# A nanobody against an Acidobacteriota anti-sigma factor antagonist

This site posed the problem of covering a largely hydrophobic helical surface while accommodating the charged side chains and loop backbone around it. The target was an anti-sigma factor antagonist from an Acidobacteriota bacterium, possibly one domain of the protein, and the binder was a 118-residue nanobody. All structures described here, and all gains, losses and ties, were computational estimates rather than measurements.

Target sequence: MGSQTMPLEITQRETNGIYLLALKGRLVLGQENGGLLAMTDNLLASGATRIVINLEQVNYVDSAGLGALIEIHRKTKAKGGGLKLCNLGPNLRRALEIARLLPIFETCPTETAAVASF

Starting nanobody: QVKLEESGGGLVQAGGSLRLSCAASGRTFSIGIMGWFRQTPGKERELVAAIFIPAGLAHYADSVKGRFTISRDNAKSTVYLQMNSLKPEDTAVYYCAALGSALVWSYWGPGTQVTVSS

Predicted complex (target, then binder):
Amino acid sequence: MGSQTMPLEITQRETNGIYLLALKGRLVLGQENGGLLAMTDNLLASGATRIVINLEQVNYVDSAGLGALIEIHRKTKAKGGGLKLCNLGPNLRRALEIARLLPIFETCPTETAAVASF
Amino acid sequence: QVKLEESGGGLVQAGGSLRLSCAASGRTFSIGIMGWFRQTPGKERELVAAIFIPAGLAHYADSVKGRFTISRDNAKSTVYLQMNSLKPEDTAVYYCAALGSALVWSYWGPGTQVTVSS
Repeated sequence: MGSQTMPLEITQRETNGIYLLALKGRLVLGQENGGLLAMTDNLLASGATRIVINLEQVNYVDSAGLGALIEIHRKTKAKGGGLKLCNLGPNLRRALEIARLLPIFETCPTETAAVASF
Repeated sequence: QVKLEESGGGLVQAGGSLRLSCAASGRTFSIGIMGWFRQTPGKERELVAAIFIPAGLAHYADSVKGRFTISRDNAKSTVYLQMNSLKPEDTAVYYCAALGSALVWSYWGPGTQVTVSS
């Protein structure tokens, strides 16, 4: 289907006060990064402070998508919690390493490891 | 096309302060990701600070945290690096850079020398 959208799909789960967001698709400028920010703003407004974002099924991140992740990182830290990223694909990890931006984030190999590290 | 030009470098005594400026021209950077890098001879460029839109959130290298402040003046299309409590180890060429959409620092200024004498 040539009109098959590649919008960002976000599946939310929660365990022990930690919110797990599994992203699928492209994290880019548009309803994609805006939708992620809106969802996390709602979580933070309702008292959430600890978020894990699972990037296993994310095939592309642009600079606006990266900006969204950084904003979530800072907002969760400001509330005494944190953001952890897990399952970074090798292309995204390499891009962040080359750009010297990977140290901004707390990254874990798996969702289980990310949850355990809180 | 984006053009970046640094100013404000110079010689300063340890413990002193300098303010670097980076004027951006060409495509607008009213929403974007910009940073300051520094480089000493024989070493790789080091990310010193980055400023992330939309909220103007900032990230700093551990070595400058608490001493340096990155900021932005959207009306002047200018990014600043306020450097306080300068140490001889801060001696370097400082480069302004902008992140392209593919997560590559694609735009660079020519650099400005900062020399901190003991």

Residues are numbered sequentially along each chain, not by an antibody scheme. Initially, the binder's CDR2 lay against target Ile70, Glu71, Arg74 and Ile104, while its CDR3 met target Val61 to Ser63, Leu66, Ala99 and Leu101. Framework residues engaged target Arg100. Each mutant was made from the current lead and compared with it.

## CDR2 and CDR3 on the helical face

H59N replaced a CDR2 histidine that packed against target Ile104. Computational scoring placed it far below the current lead, the starting design. No reliable binding pose emerged. Asparagine keeps some of histidine's polarity but lacks its ring, which may have been needed to cover the isoleucine.

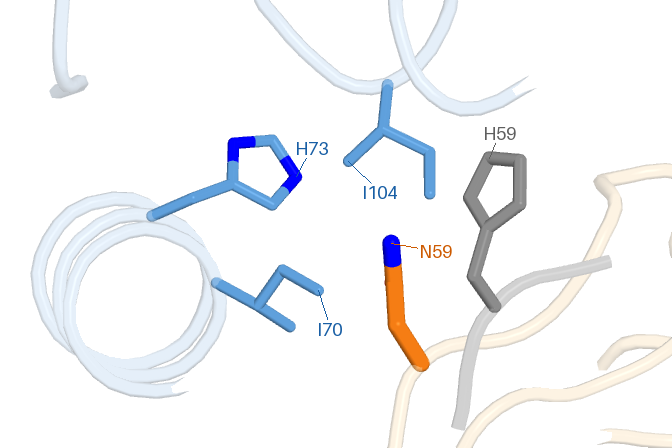
H59N near target Ile70, His73 and Ile104, with the old side chain gray, the new one orange and target residues blue. Here and below, any dashes link polar atoms that lie close in one sampled model; some don't hold up in repeat predictions, and the text doesn't count them.

F52M changed the CDR2 phenylalanine that rested on target Ile70 and Ile104. In silico, affinity declined steeply. The methionine touched target Gly67, Ile70 and Glu71 but no longer Ile104, and binder Ser101 gained a backbone hydrogen bond to target Tyr60. A flexible chain was probably a poor substitute for a ring spanning both isoleucines.

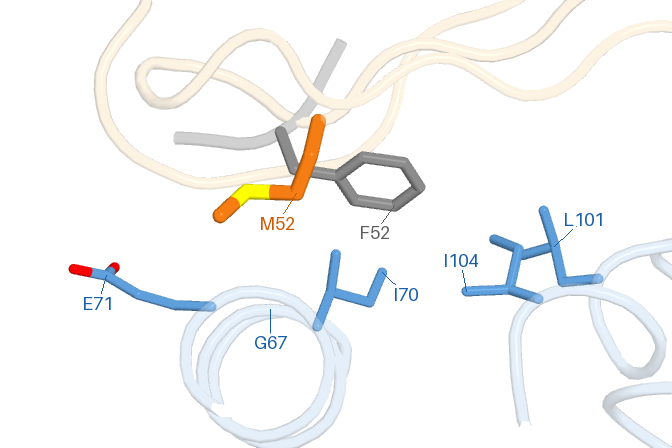
F52M with target Gly67, Ile70, Glu71, Leu101 and Ile104.

W105F altered the CDR3 tryptophan, which packed on target Ala99 and Leu101 and hydrogen-bonded to the Ala99 backbone. The model suggested much lower affinity than before, and the mutant could not be placed with confidence. Phenylalanine is smaller and lacks the indole NH, so either lost surface or the lost hydrogen bond could have been responsible.

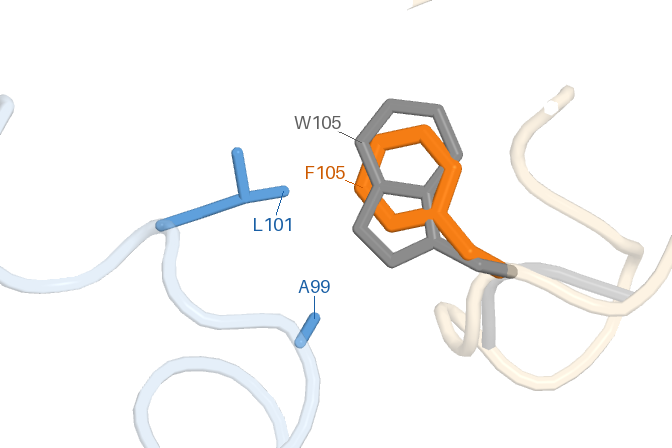
W105F, laid onto the earlier design's pose, with target Ala99 and Leu101.

A58E put an acid in place of a CDR2 alanine that only grazed target Arg74. Swapped into the current lead, it boosted predicted binding and was carried forward. Glu58 itself made no persistent target contact, so a salt bridge could not be credited. Instead, binder Leu57 moved from target Arg74 to Ile70 and His73, and the backbone of binder Ala55 gained a hydrogen bond to Arg74. The benefit may have come from a reseated loop or from longer-range attraction to the arginine.

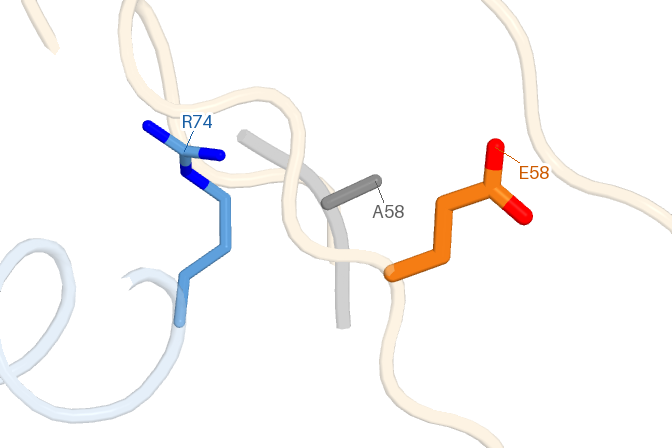
A58E beside target Arg74.

## The Val61 to Leu66 patch and the Glu71 rim

L103G removed the CDR3 side chain that packed against target Val61, Asp62, Ser63 and Leu66. The computed effect on binding was strongly negative, and no dependable pose was found. Glycine presumably left this patch uncovered and made the loop more flexible.

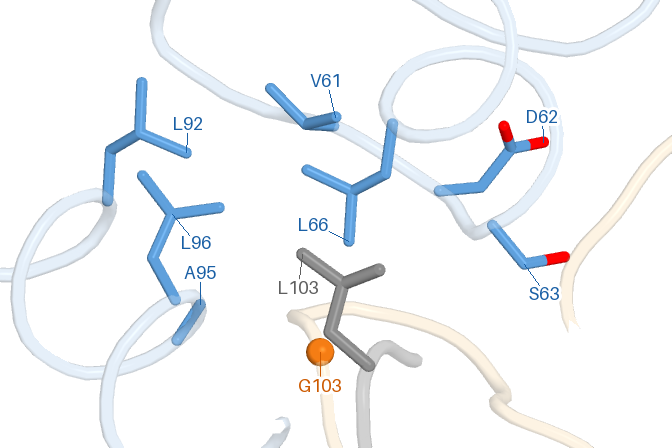
L103G with target Val61, Asp62, Ser63, Leu66, Leu92, Ala95 and Leu96.

L103D gave the same binder leucine a charged substitute of similar shape. Scoring against the target predicted binding far below that of the current lead, again without a trustworthy pose. A carboxylate would be costly to bury against target Val61 and Leu66, and target Asp62 might also have repelled it.

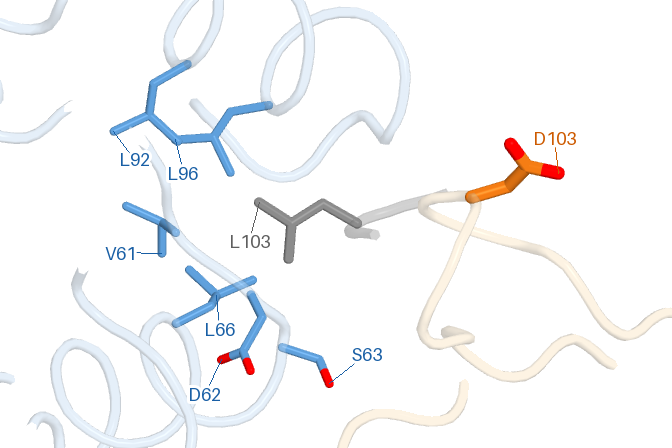
L103D, laid onto the earlier design's pose, with target Val61, Asp62, Ser63, Leu66, Leu92 and Leu96.

A55I enlarged the CDR2 alanine that touched target Glu71 and bonded through its backbone to Arg74. Modelled affinity declined relative to the current lead. Isoleucine kept both interactions, but binder Leu57 lost target His73 and regained Arg74, partly undoing the shift seen with A58E. Branching close to the backbone may have disturbed the seating of the loop.

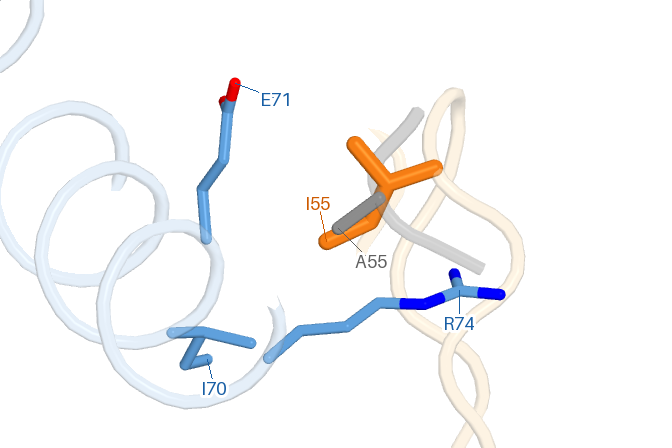
A55I with target Ile70, Glu71 and Arg74.

L103Y substituted an aromatic ring for the binder leucine on target Val61, Asp62, Ser63 and Leu66. The model suggested that this left affinity much lower, and the mutant's position on the target was uncertain. Tyrosine was plausibly too long and rigid for the available space.

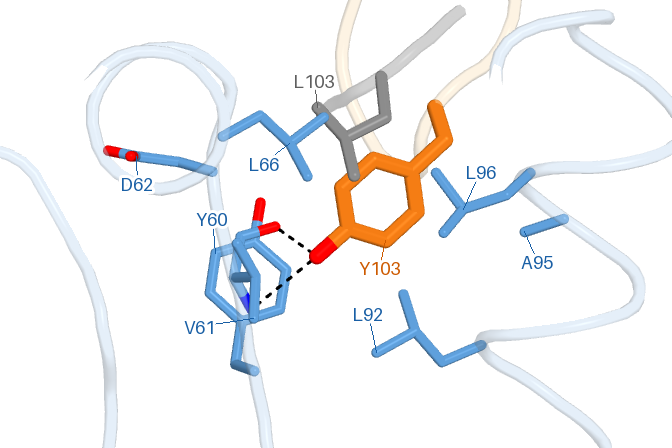
L103Y with target Tyr60, Val61, Asp62, Leu66, Leu92, Ala95 and Leu96.

S101G stripped the side chain from a CDR3 serine whose backbone hydrogen-bonded to that of target Ser63. In the current lead, this replacement was predicted to impair binding. The hydrogen bond survived, so the contacts did not explain the loss. Glycine's extra freedom, next to the binder's existing Gly100, may have made the loop harder to order.

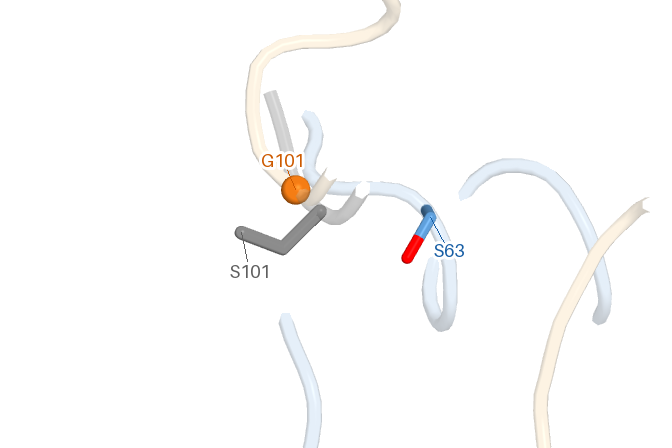
S101G opposite target Ser63.

## The Ile70 to Arg74 helix and Ser63

L57F introduced a ring at the CDR2 leucine that packed on target Ile70 and His73. The predicted effect on binding was positive, and the current lead became L57F/A58E. Phenylalanine kept those contacts and also reached target Arg74 and Ile104, although binder Ala55 lost its backbone hydrogen bond to Arg74. The ring seemed well sized to bridge the isoleucines while offering a flat surface to the histidine and arginine.

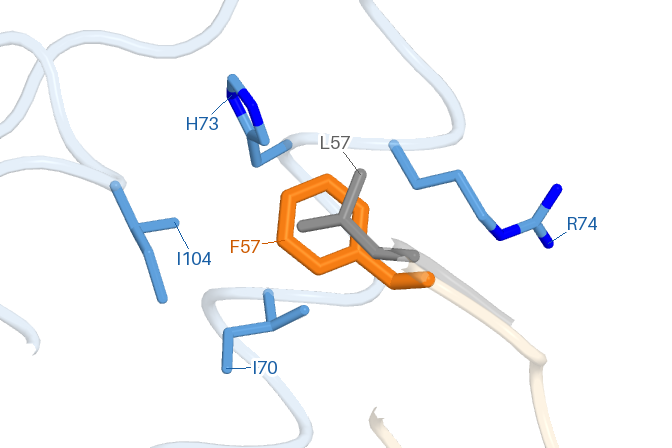
L57F with target Ile70, His73, Arg74 and Ile104.

A55Q lengthened binder Ala55, which now only brushed target Glu71 and Arg74. Computational scoring placed it about level with the current lead, and it was not kept. Glutamine packed on target Glu71 and hydrogen-bonded to the backbone of target Gly67. At this rim, the new bond may merely have replaced one with water.

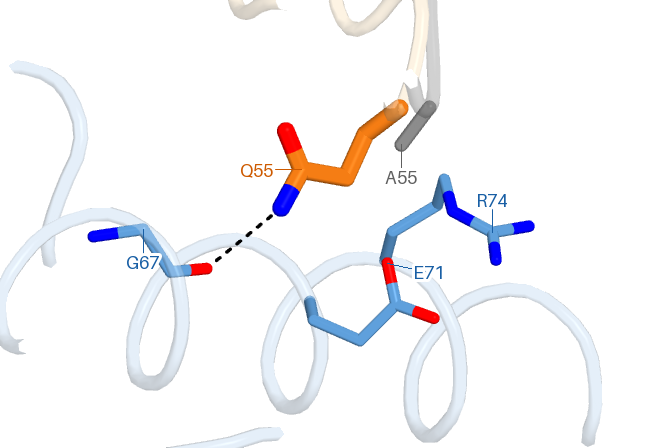
A55Q with target Gly67, Glu71 and Arg74.

S101R placed a long, basic side chain on the binder residue paired with the backbone of target Ser63. In silico, affinity was on par with the current lead, which retained serine. The backbone bond persisted and the arginine added no steady contact, suggesting that its side chain stayed largely in solvent.

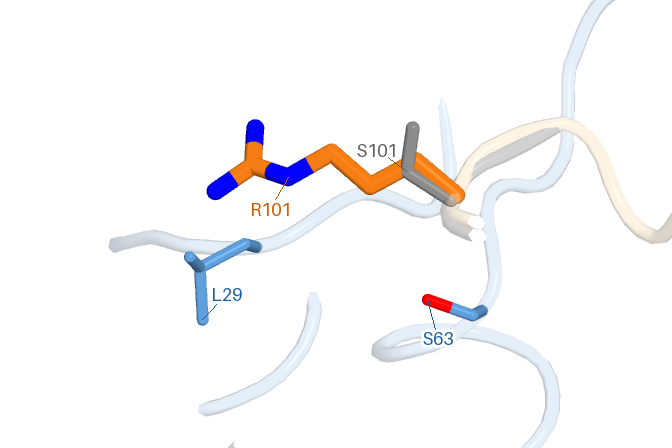
S101R with target Leu29 and Ser63.

S101T added a methyl group to the same binder serine opposite target Ser63. The model left affinity about where it was, and the lead was unchanged. Once more, the backbone bond was the only contact. Serine, threonine and arginine all restrict the backbone more than glycine does, which could explain why they behaved alike.

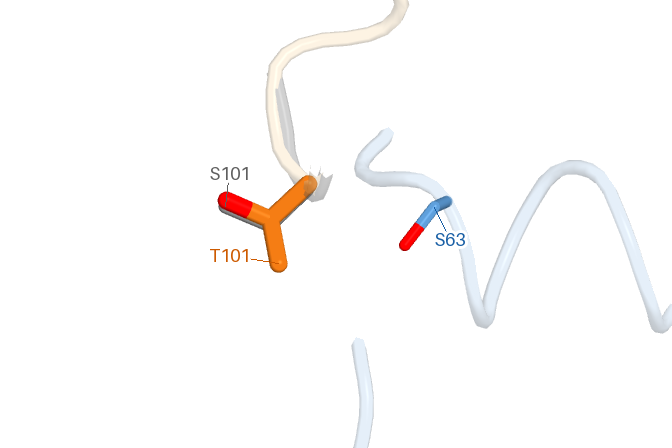
S101T opposite target Ser63.

## Around target Ile104, Leu66 and Glu71

H59G deleted the binder's imidazole ring from its position against target Ile104. Swapped into the current lead, it was predicted to impair binding severely and yielded no convincing pose. As with asparagine, losing the ring was the likely cause, so the phenylalanine now also touching Ile104 apparently could not compensate.

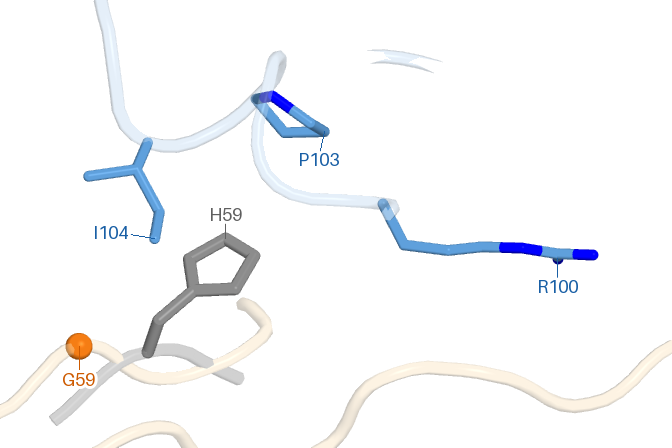
H59G with target Arg100, Pro103 and Ile104.

L103Y was tried again, now in the lead containing Phe57, where binder Leu103 still covered target Val61, Asp62, Ser63 and Leu66. Its computed effect was again strongly negative. This time a pose was obtained: tyrosine hydrogen-bonded to the backbones of target Val61 and Asp62 and packed on those residues, Leu66, Leu92 and Ala95. However, binder Ser101 lost its backbone pairing with target Ser63. Fitting the ring probably displaced CDR3, at a cost the new contacts did not repay.

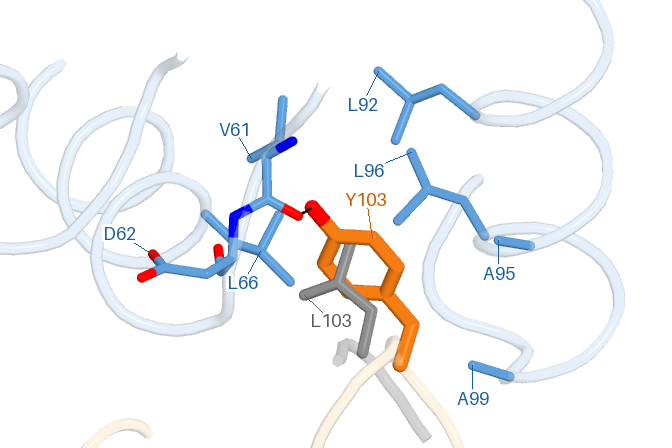
L103Y with target Val61, Asp62, Leu66, Leu92, Ala95, Leu96 and Ala99.

F57W enlarged the binder ring lying on target Ile70, His73, Arg74 and Ile104. Scoring placed its predicted binding below that of the current lead. Tryptophan touched the same residues, and binder Ala55 regained its backbone bond to target Arg74, so the contacts offered no clear explanation. The indole may have been too bulky to sit as comfortably as phenylalanine.

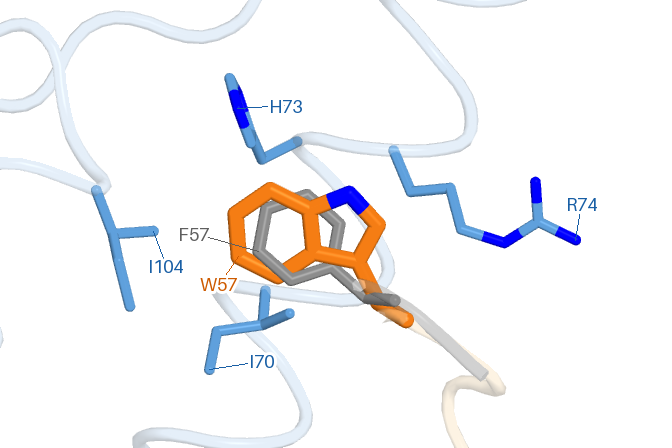
F57W with target Ile70, His73, Arg74 and Ile104.

H59I offered target Ile104 an aliphatic partner in place of binder His59. Modelled affinity fell far below that of the current lead, even though the new isoleucine still packed on target Ile104. Hydrophobic contact alone therefore seemed insufficient. Taken with asparagine and glycine, this pointed to histidine's flat ring, perhaps together with its polarity.

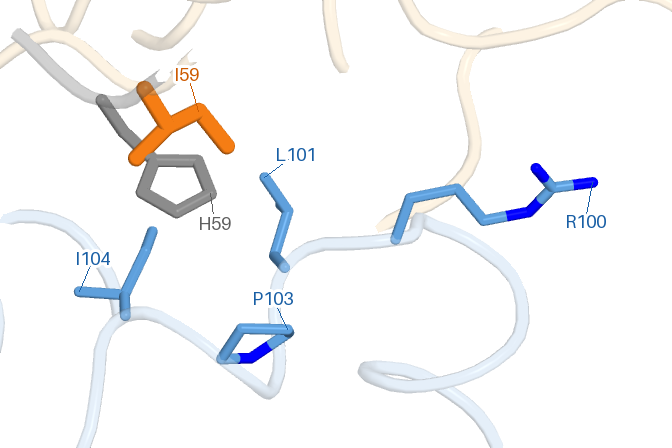
H59I with target Arg100, Leu101, Pro103 and Ile104.

L103I exchanged the binder leucine on target Val61, Asp62, Ser63 and Leu66 for its isomer. The model suggested higher affinity than before, and the replacement joined the current lead. Isoleucine kept target Val61, Asp62 and Leu66, gave up packing on Ser63, and reached Ala95 and Leu96. The backbones of binder Gly100 and Ser101 each gained a hydrogen bond to target Ser63. Different branching apparently filled the hydrophobic patch better while letting the loop settle against the serine.

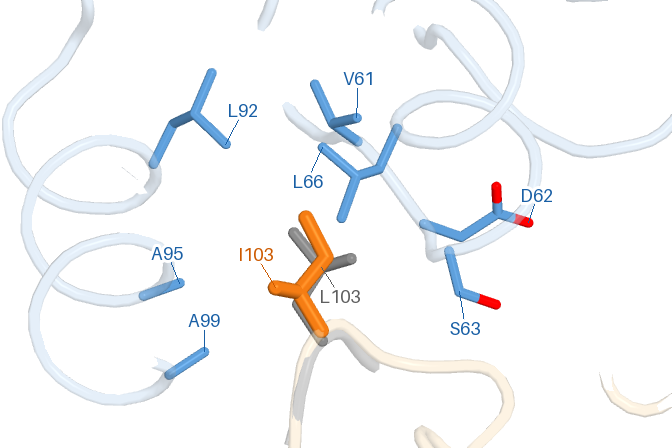
L103I with target Val61, Asp62, Ser63, Leu66, Leu92, Ala95 and Ala99.

A55K put a positive charge at the binder alanine that lightly touched target Glu71 and Arg74. In the current lead, it did not appreciably alter predicted binding, so alanine stayed. Lysine packed on target Glu71 without forming a salt bridge. Any attraction may have been offset by solvation and by nearby target Arg74.

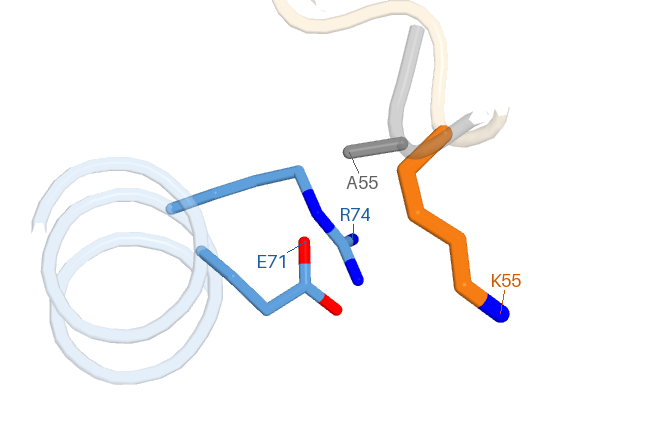
A55K with target Glu71 and Arg74.

## What the predictions favored at this site

The best design was L57F/A58E/L103I. It was predicted to bind far better than the starting nanobody, with a confidently modelled interface.

Final nanobody: QVKLEESGGGLVQAGGSLRLSCAASGRTFSIGIMGWFRQTPGKERELVAAIFIPAGFEHYADSVKGRFTISRDNAKSTVYLQMNSLKPEDTAVYYCAALGSAIVWSYWGPGTQVTVSS

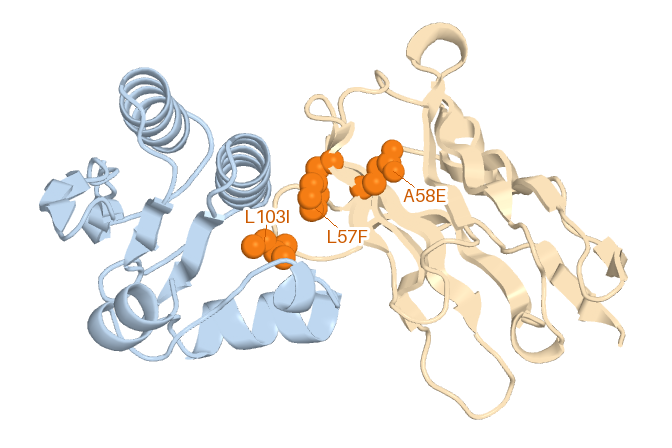
The final complex, with the target pale blue, the binder pale orange and side chains that differ from the start as orange spheres.

The predictions favored closely fitted rings over target Ile70 and Ile104: phenylalanine at binder positions 52 and 57, and histidine at 59. In CDR3, they favored a branched aliphatic residue at 103, preferably isoleucine, against target Val61, Leu66, Ala95 and Leu96. Tryptophan was preferred at 105, where it could both cover target Leu101 and hydrogen-bond to the backbone of target Ala99.

Around this core, binder positions 100 and 101 engaged target Ser63 through their backbones, and 101 accepted serine, threonine or arginine. Glutamate was favored over alanine at binder 58, apparently indirectly, while 55 tolerated glutamine or lysine without gain. The final model also had binder Glu44 and Leu47 engaging target Arg100, binder Ile33 on target Leu66, and binder Leu99 on target Leu101, but these positions were never varied.

The predictions argued against removing the ring at binder 52 or 59, shrinking it at 105 or enlarging it to tryptophan at 57. They also disfavored glycine, aspartate or tyrosine at 103, glycine at 101 and isoleucine at 55. Overall, they favored side chains matched in size and shape to the hydrophobic surface, with CDR3 left free to pair with target Ser63.